Fitting a nanobody to the helical face of a DUF4214 protein

The site on this bacterial DUF4214 domain-containing protein posed a problem of mixed chemistry. Its helices exposed phenylalanines and small aliphatic side chains among glutamates, arginines and a histidine, so a binder had to cover greasy surface without stranding the polar groups alongside it. The binder was a 112-residue nanobody, numbered here sequentially rather than by an antibody scheme. All structures and effects on binding came from computation, not experiment.

Target sequence: MKSALDEQIREFSPVDGSFLPLEGYFEEAFSSADPSEYYDAIFNLFERFPDDDGAGVFWSALHGMEAVGGYEEKLLAYFQRYPSEMTRTMLRRIRNSGVKQIGTTTIEGLL

Starting nanobody: EVQLVESGGGLVQAGGSLRLSCVASGIGYDIYVMAWYRQPPGNERDWVATILGTKLRYADSVKGRFTVSRDNAKNTLYLQMNSLEPEDTATYYCWDIRRLIWGQGTLVTVSS

A model of the two together, with the target as the first chain:
Amino acid sequence: MKSALDEQIREFSPVDGSFLPLEGYFEEAFSSADPSEYYDAIFNLFERFPDDDGAGVFWSALHGMEAVGGYEEKLLAYFQRYPSEMTRTMLRRIRNSGVKQIGTTTIEGLL
Amino acid sequence: EVQLVESGGGLVQAGGSLRLSCVASGIGYDIYVMAWYRQPPGNERDWVATILGTKLRYADSVKGRFTVSRDNAKNTLYLQMNSLEPEDTATYYCWDIRRLIWGQGTLVTVSS
């Protein structure tokens, strides 16, 4: 079941170069009963702006997903499909925490 | 306006213990969904632990040594750190997941 918030994240385009509206969307997503329902929308956003960190705004989503958990298999799938700076950064952070594999895939081989 | 203030950091010998506090301020504010992060010198912030209502999650590197708890009457989140190692040296931050707000941080230095 897709919510209006899910679509707002998926359809987001900056106006006058501003990514600031995403802060409100992320705040709402991570206040929800199950923030993981928005992970696909967030990873889709990262793919649409593959060389960008949203003027730092995308880091709020990165930290939220890290704290909530349950993102690693989706991260791997999105990275392998279409690498982006944010998904690469997330993989590096997992590796730097001492984790060597996601499922059966070795992280070092991807980076 | 909501503010998070960490305290309790300091210098401790390896094997020692510290308890960090994160006091949240603001009318109607709750500390239901919160996390602890740490930033080792010269590195990015790393996730340490999360409290999601009654559920707790810990990074593998701190499991069994660190414990998160909260005191709703004082609007305070705690991080009890035992069996500290030099690798635990970092500035520790509390993070309000819902509001996307960071505290100012409190420095923990673990000497060998």

In the starting model, the nanobody's framework and CDR2 met the target from His63 to Val68, while CDR3 reached across to Phe26, Glu27, Phe30 and Ser31. Framework Glu44 formed a salt bridge with target Arg93. This design was the current lead at the outset, and each trial was built on the lead of the moment.

The first trial, p.Leu52Gln, replaced a CDR2 leucine that grazed target Val68. Scoring placed its predicted binding below that of the current lead, and it was dropped. Gln52 found no steady partner, although binder Trp47 picked up contact with target Glu66. A polar amide was probably a poor neighbour for valine.

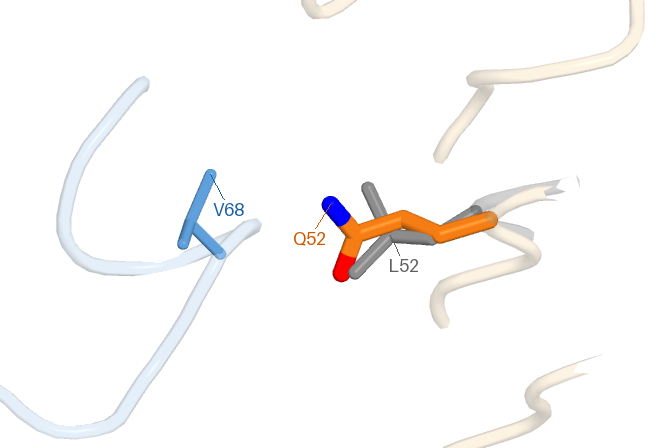
The p.Leu52Gln replacement beside target Val68, with the old side chain in gray, the new one in orange and the target in blue. Each close-up shows one of several predicted models, with close polar atoms joined by dashes; some don't hold up in repeat predictions, and the text doesn't count them.

In p.Arg98Asn/p.Arg99Tyr, two CDR3 arginines changed, the first resting on target Ser31 and the second brushing Glu27. The variant looked like a worse binder than the current lead in the prediction and was set aside. Asn98 kept the contact with Ser31 and added a hydrogen bond, while Tyr99 still only brushed Glu27. Losing two positive charges near an acidic patch may have outweighed that bond, but the replacements were not separated.

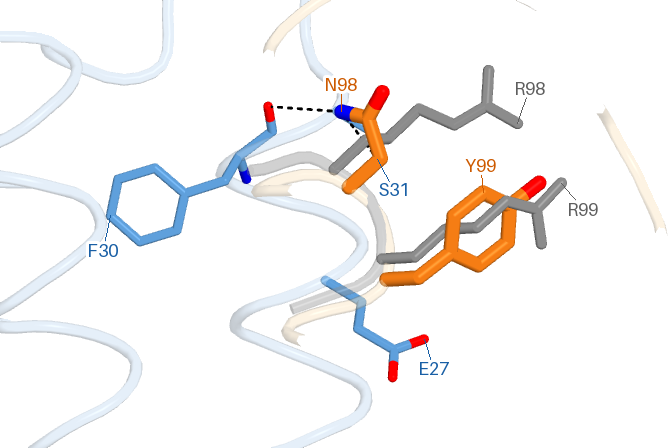
The p.Arg98Asn/p.Arg99Tyr replacements with target Glu27, Phe30 and Ser31.

Next, p.Gly28Thr/p.Tyr32Asp altered two CDR1 residues with no steady target contact. The modelled variant may well bind far more tightly than the current lead, and it took over that role. Neither new residue engaged the target, but binder Arg99 now formed a salt bridge with target Glu27. The pair may have influenced how CDR3 sat, though neither could be credited individually.

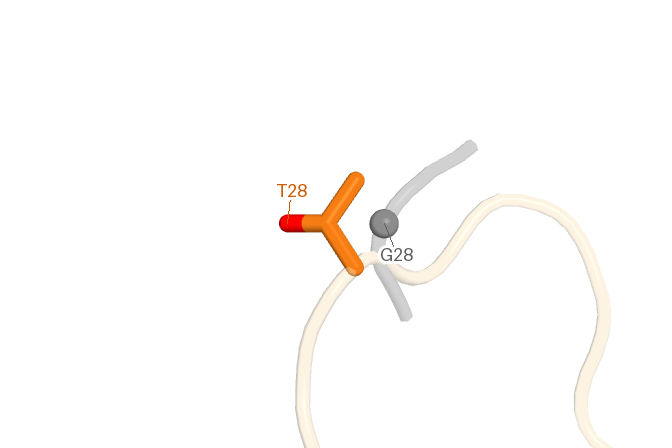
The p.Gly28Thr replacement, with no target residue near enough to draw.

The p.Leu100Thr trial shortened a CDR3 side chain that lay against target Phe26, Glu27 and Phe30. With it, the predicted association seemed to deteriorate sharply, so leucine stayed. Thr100 barely reached Glu27 and left both rings, and binder Leu52 lost its packing on target Val68. Threonine was presumably too short and polar to cover this aromatic patch.

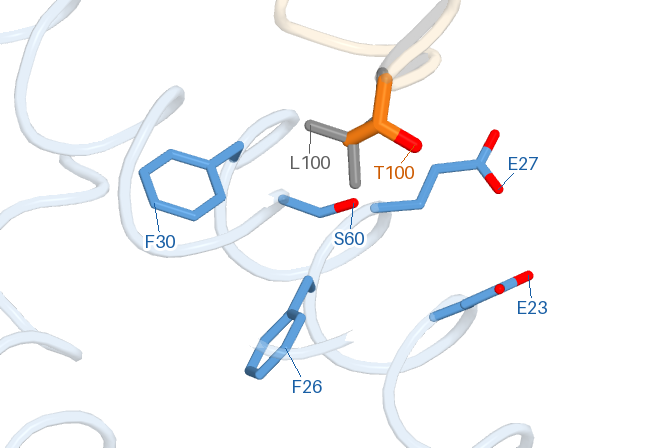
The p.Leu100Thr replacement among target Glu23, Phe26, Glu27, Phe30 and Ser60.

Then p.Ile97Leu exchanged isomers at a CDR3 position wedged against target Phe30 and Ala67. Set against the current lead, the variant was predicted to bind much more weakly and was discarded. Leu97 touched Gly64 and Ala67 but no longer Phe30. Binder Arg57 gained a hydrogen bond to the target's Val68 backbone, while binder Leu52 lost its packing on that residue. Since the two isomers are similarly hydrophobic, the position of the branch probably mattered.

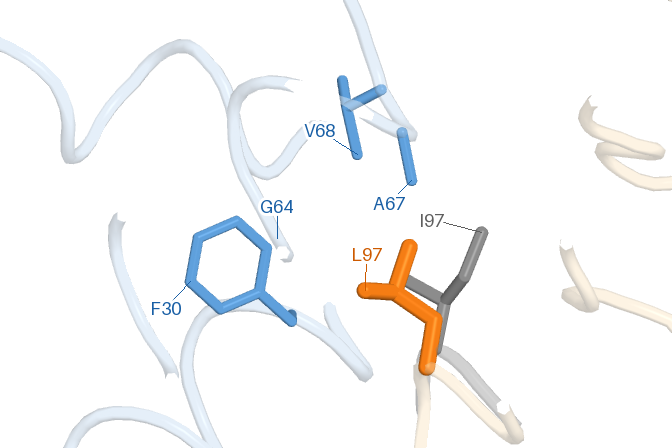
The p.Ile97Leu replacement with target Phe30, Gly64, Ala67 and Val68.

The p.Ala35Met/p.Arg98Lys trial combined changes to an alanine just touching target Ala67 and the arginine on target Ser31. From the prediction I'd call it a heavy loss for binding, and the lead stood. The variant could not be placed on the target with confidence, so there were no new contacts to read. Methionine may have crowded a space suited to a methyl group, but this trial alone could not assign blame.

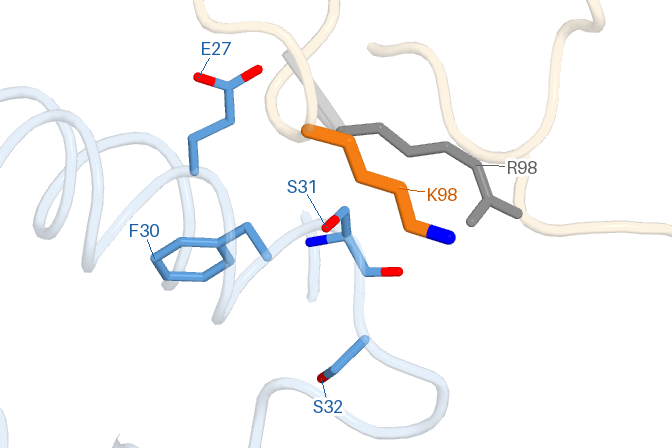
The p.Arg98Lys replacement, laid onto the earlier design's pose, with target Glu27, Phe30, Ser31 and Ser32.

In p.Arg57Phe/p.Trp95Phe, the original CDR2 arginine hydrogen-bonded to the backbone of target Glu66 and Ala67 and leaned on Val68, while the CDR3 tryptophan covered His63, Gly64 and Ala67. Scoring put the variant's expected binding far below the current lead's, and it was rejected. Again no reliable pose emerged. Phenylalanine cannot donate arginine's hydrogen bonds and offers less surface than tryptophan, so either replacement could have been responsible.

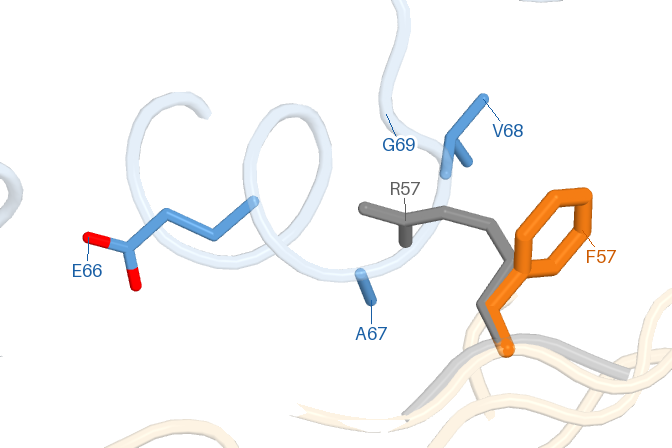
The p.Arg57Phe replacement, laid onto the earlier design's pose, with target Glu66, Ala67, Val68 and Gly69.

The p.Asp30Ser/p.Arg98Lys trial changed a CDR1 aspartate with no steady target contact, along with the arginine on target Ser31. This variant looked like a better binder in the model and became the current lead. Ser30 stayed off the target, while Lys98 rested on Ser31 and hydrogen-bonded to it through its own backbone. The gain could not be apportioned, but lysine was evidently acceptable here, which made Met35 the likelier cause of the earlier loss.

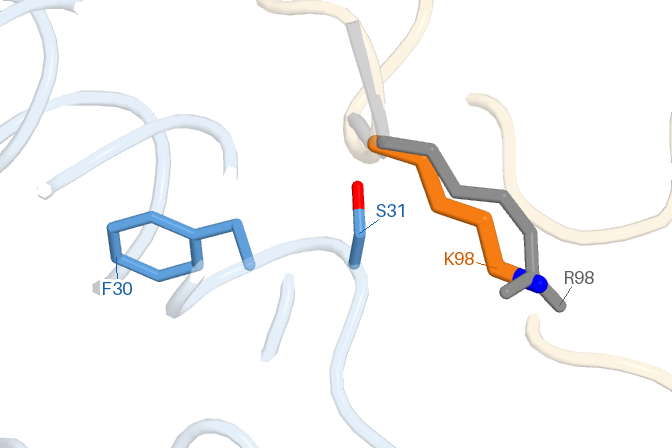
The p.Arg98Lys replacement beside target Phe30 and Ser31.

With p.Trp95His, a smaller ring replaced the indole lying on target His63 and Ala67. Taken alone, this replacement was predicted to leave the nanobody bound far less tightly than the current lead, and it was not kept. His95 made only glancing contact with His63. The position seemed to need a broad hydrophobic face, consistent with the result for the pair containing Phe95.

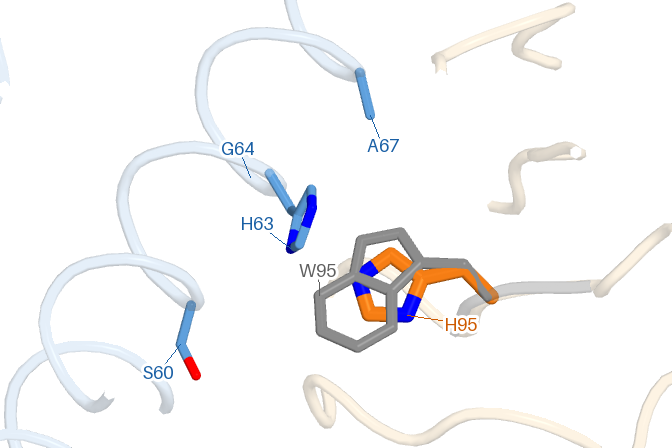
The p.Trp95His replacement with target Ser60, His63, Gly64 and Ala67.

The p.Arg57Met trial changed only the arginine that bonded to the target's Glu66 and Ala67 backbone and lay against Val68. The computed association seemed to deteriorate severely, and arginine was retained. No dependable pose was found. Methionine preserves a long, flexible chain but, like phenylalanine, has no side-chain donor, suggesting that the guanidinium's hold on carbonyls at the helix end was what counted.

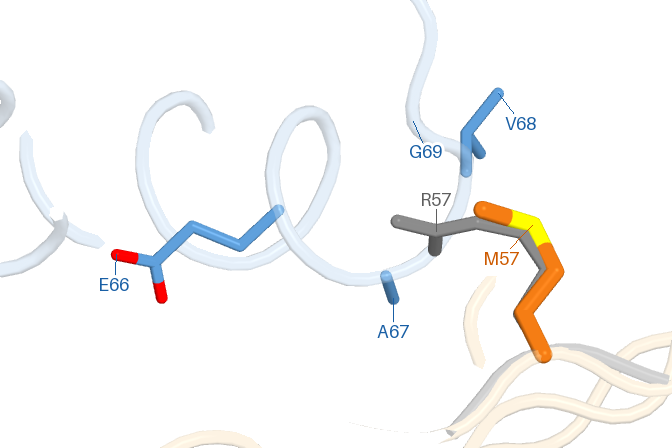
The p.Arg57Met replacement, laid onto the earlier design's pose, with target Glu66, Ala67, Val68 and Gly69.

Back in CDR1, p.Val33Asn replaced a valine with no steady target contact. Compared with the current lead, the variant was predicted to bind more tightly, and it was carried forward. Asn33 made no steady contact either, so the contacts did not explain the gain.

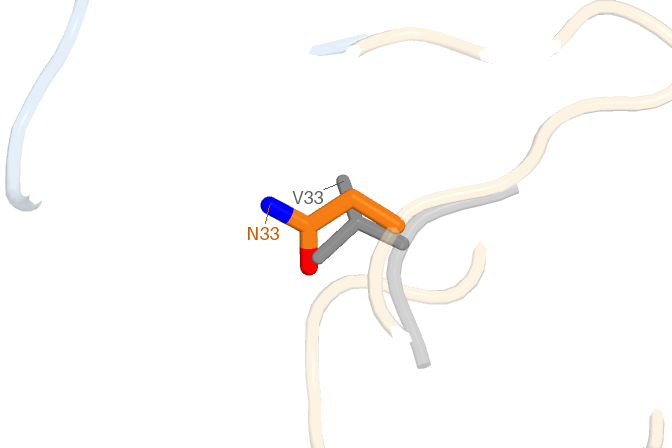
The p.Val33Asn replacement, with no target residue within drawing distance.

In p.Arg99Leu/p.Leu100His, the outgoing arginine by now only skimmed target Glu27, while the leucine touched Phe26, Glu27, Phe30 and Ser60. I'd call this a large predicted setback for binding, and neither replacement was adopted. Leu99 still skimmed Glu27, but His100 kept only Phe30 and Ser60. Binder Trp95 gained contact with target Gly64 and Ala67, apparently too little to offset poorer coverage of the aromatic patch or the lost charge.

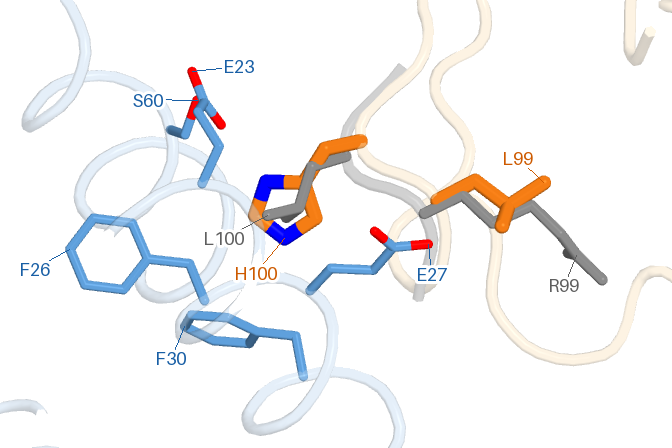
The p.Arg99Leu/p.Leu100His replacements with target Glu23, Phe26, Glu27, Phe30 and Ser60.

The p.Ser30Asn/p.Lys98Arg trial changed a serine away from the interface and the lysine bonded to target Ser31. Scoring placed its predicted binding about level with the current lead, which remained in place. Asn30 had no steady contact. Arg98 preserved the lysine's interactions and added a hydrogen bond to Ser31's backbone, while binder Arg57 lost its packing on target Val68. Either basic residue seemed workable at position 98.

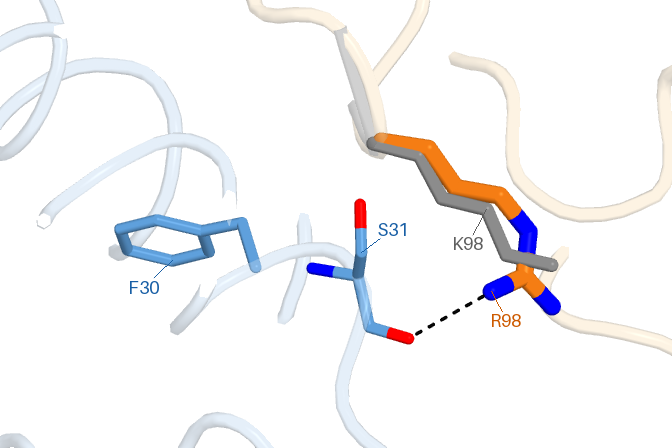
The p.Lys98Arg replacement next to target Phe30 and Ser31.

Then p.Ile97Val trimmed one carbon from the side chain against target Phe30 and Ala67. In the model it looked like neither a better nor a worse binder, and isoleucine stayed. Val97 touched Phe30, Ala67 and Val68 only lightly. Since valine was tolerated and leucine was not, branching at the beta carbon probably mattered more than bulk.

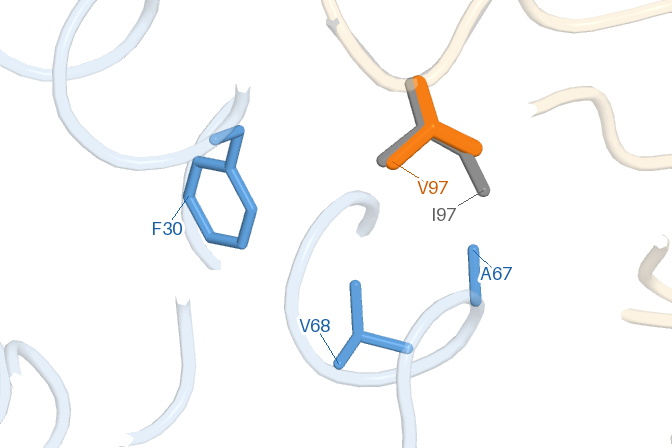
The p.Ile97Val replacement with target Phe30, Ala67 and Val68.

The p.Leu100His replacement was also tried singly, removing the leucine on target Phe26, Glu27, Phe30 and Ser60. By the calculation, this variant may well bind far less tightly than the current lead, and it was dropped. His100 retained all but Glu27, and binder Trp95 again gained target Gly64 and Ala67. Histidine thus sufficed for a large loss without Leu99. Even when it reached both phenylalanines, its flat, polar ring apparently suited them less than leucine did.

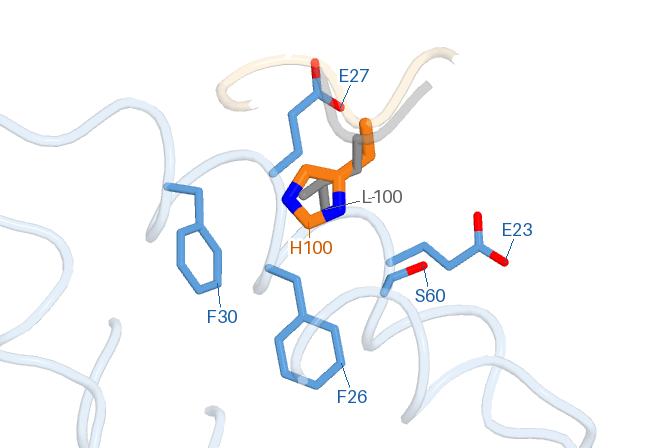
The p.Leu100His replacement among target Glu23, Phe26, Glu27, Phe30 and Ser60.

The p.Asp32Tyr/p.Lys98Arg trial reverted an aspartate with no steady target contact and the lysine on target Ser31. With this pair, the modelled association seemed to deteriorate, and the lead was unchanged. Tyr32 made no steady contact, Arg98 held Ser31 as lysine had, and binder Arg57 again lost its packing on target Val68. Because Arg98 had been tolerated alongside Asn30, the comparison suggested an indirect benefit from Asp32, without isolating it.

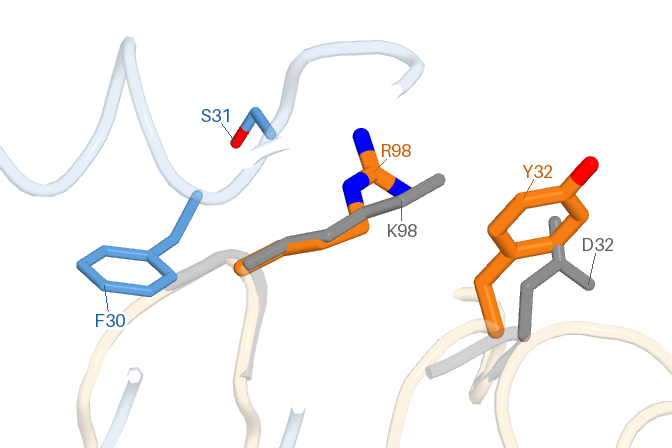
The p.Asp32Tyr/p.Lys98Arg replacements, with target Phe30 and Ser31 drawn.

The best design overall was therefore p.Gly28Thr/p.Asp30Ser/p.Tyr32Asp/p.Val33Asn/p.Arg98Lys. It had a confidently modelled interface and was predicted to bind far better than the starting nanobody.

Final nanobody: EVQLVESGGGLVQAGGSLRLSCVASGITYSIDNMAWYRQPPGNERDWVATILGTKLRYADSVKGRFTVSRDNAKNTLYLQMNSLEPEDTATYYCWDIKRLIWGQGTLVTVSS

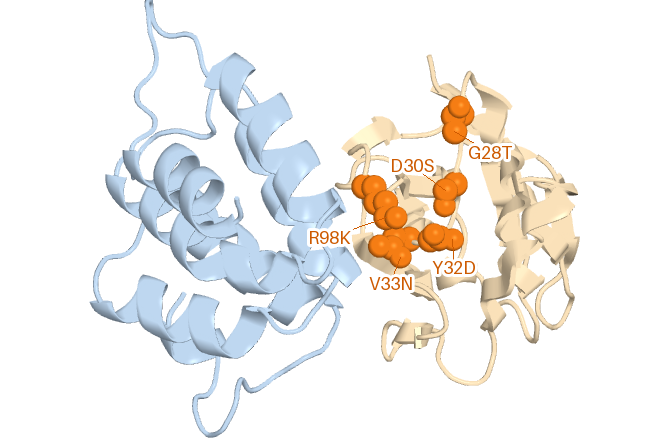
The final complex, with the target in pale blue, the binder in pale orange and side chains that differ from the start as orange spheres.

For this target, the predictions favored a closely fitted hydrophobic CDR3: a broad Trp95 against target His63, beta-branched Ile97 or Val97 near Phe30 and Ala67, and Leu100 over Phe26 and Phe30. They also favored binder Arg57 donating hydrogen bonds to the target's Glu66 and Ala67 backbone, Leu52 beside Val68, and lysine or arginine at position 98 against Ser31. Binder Tyr37, Trp47, Thr50 and Trp102 supported the contact around target His63 and Ala67, and Glu44 and Arg45 engaged the target's arginines, though none of these was varied.

The predictions argued against polar replacements at binder positions 52, 95 and 100, leucine at 97, loss of the guanidinium at 57 and probably bulk at 35. Every predicted gain included a polar replacement in CDR1, making that loop the favored place to explore even though Thr28, Ser30, Asp32 and Asn33 had no steady contact with the target.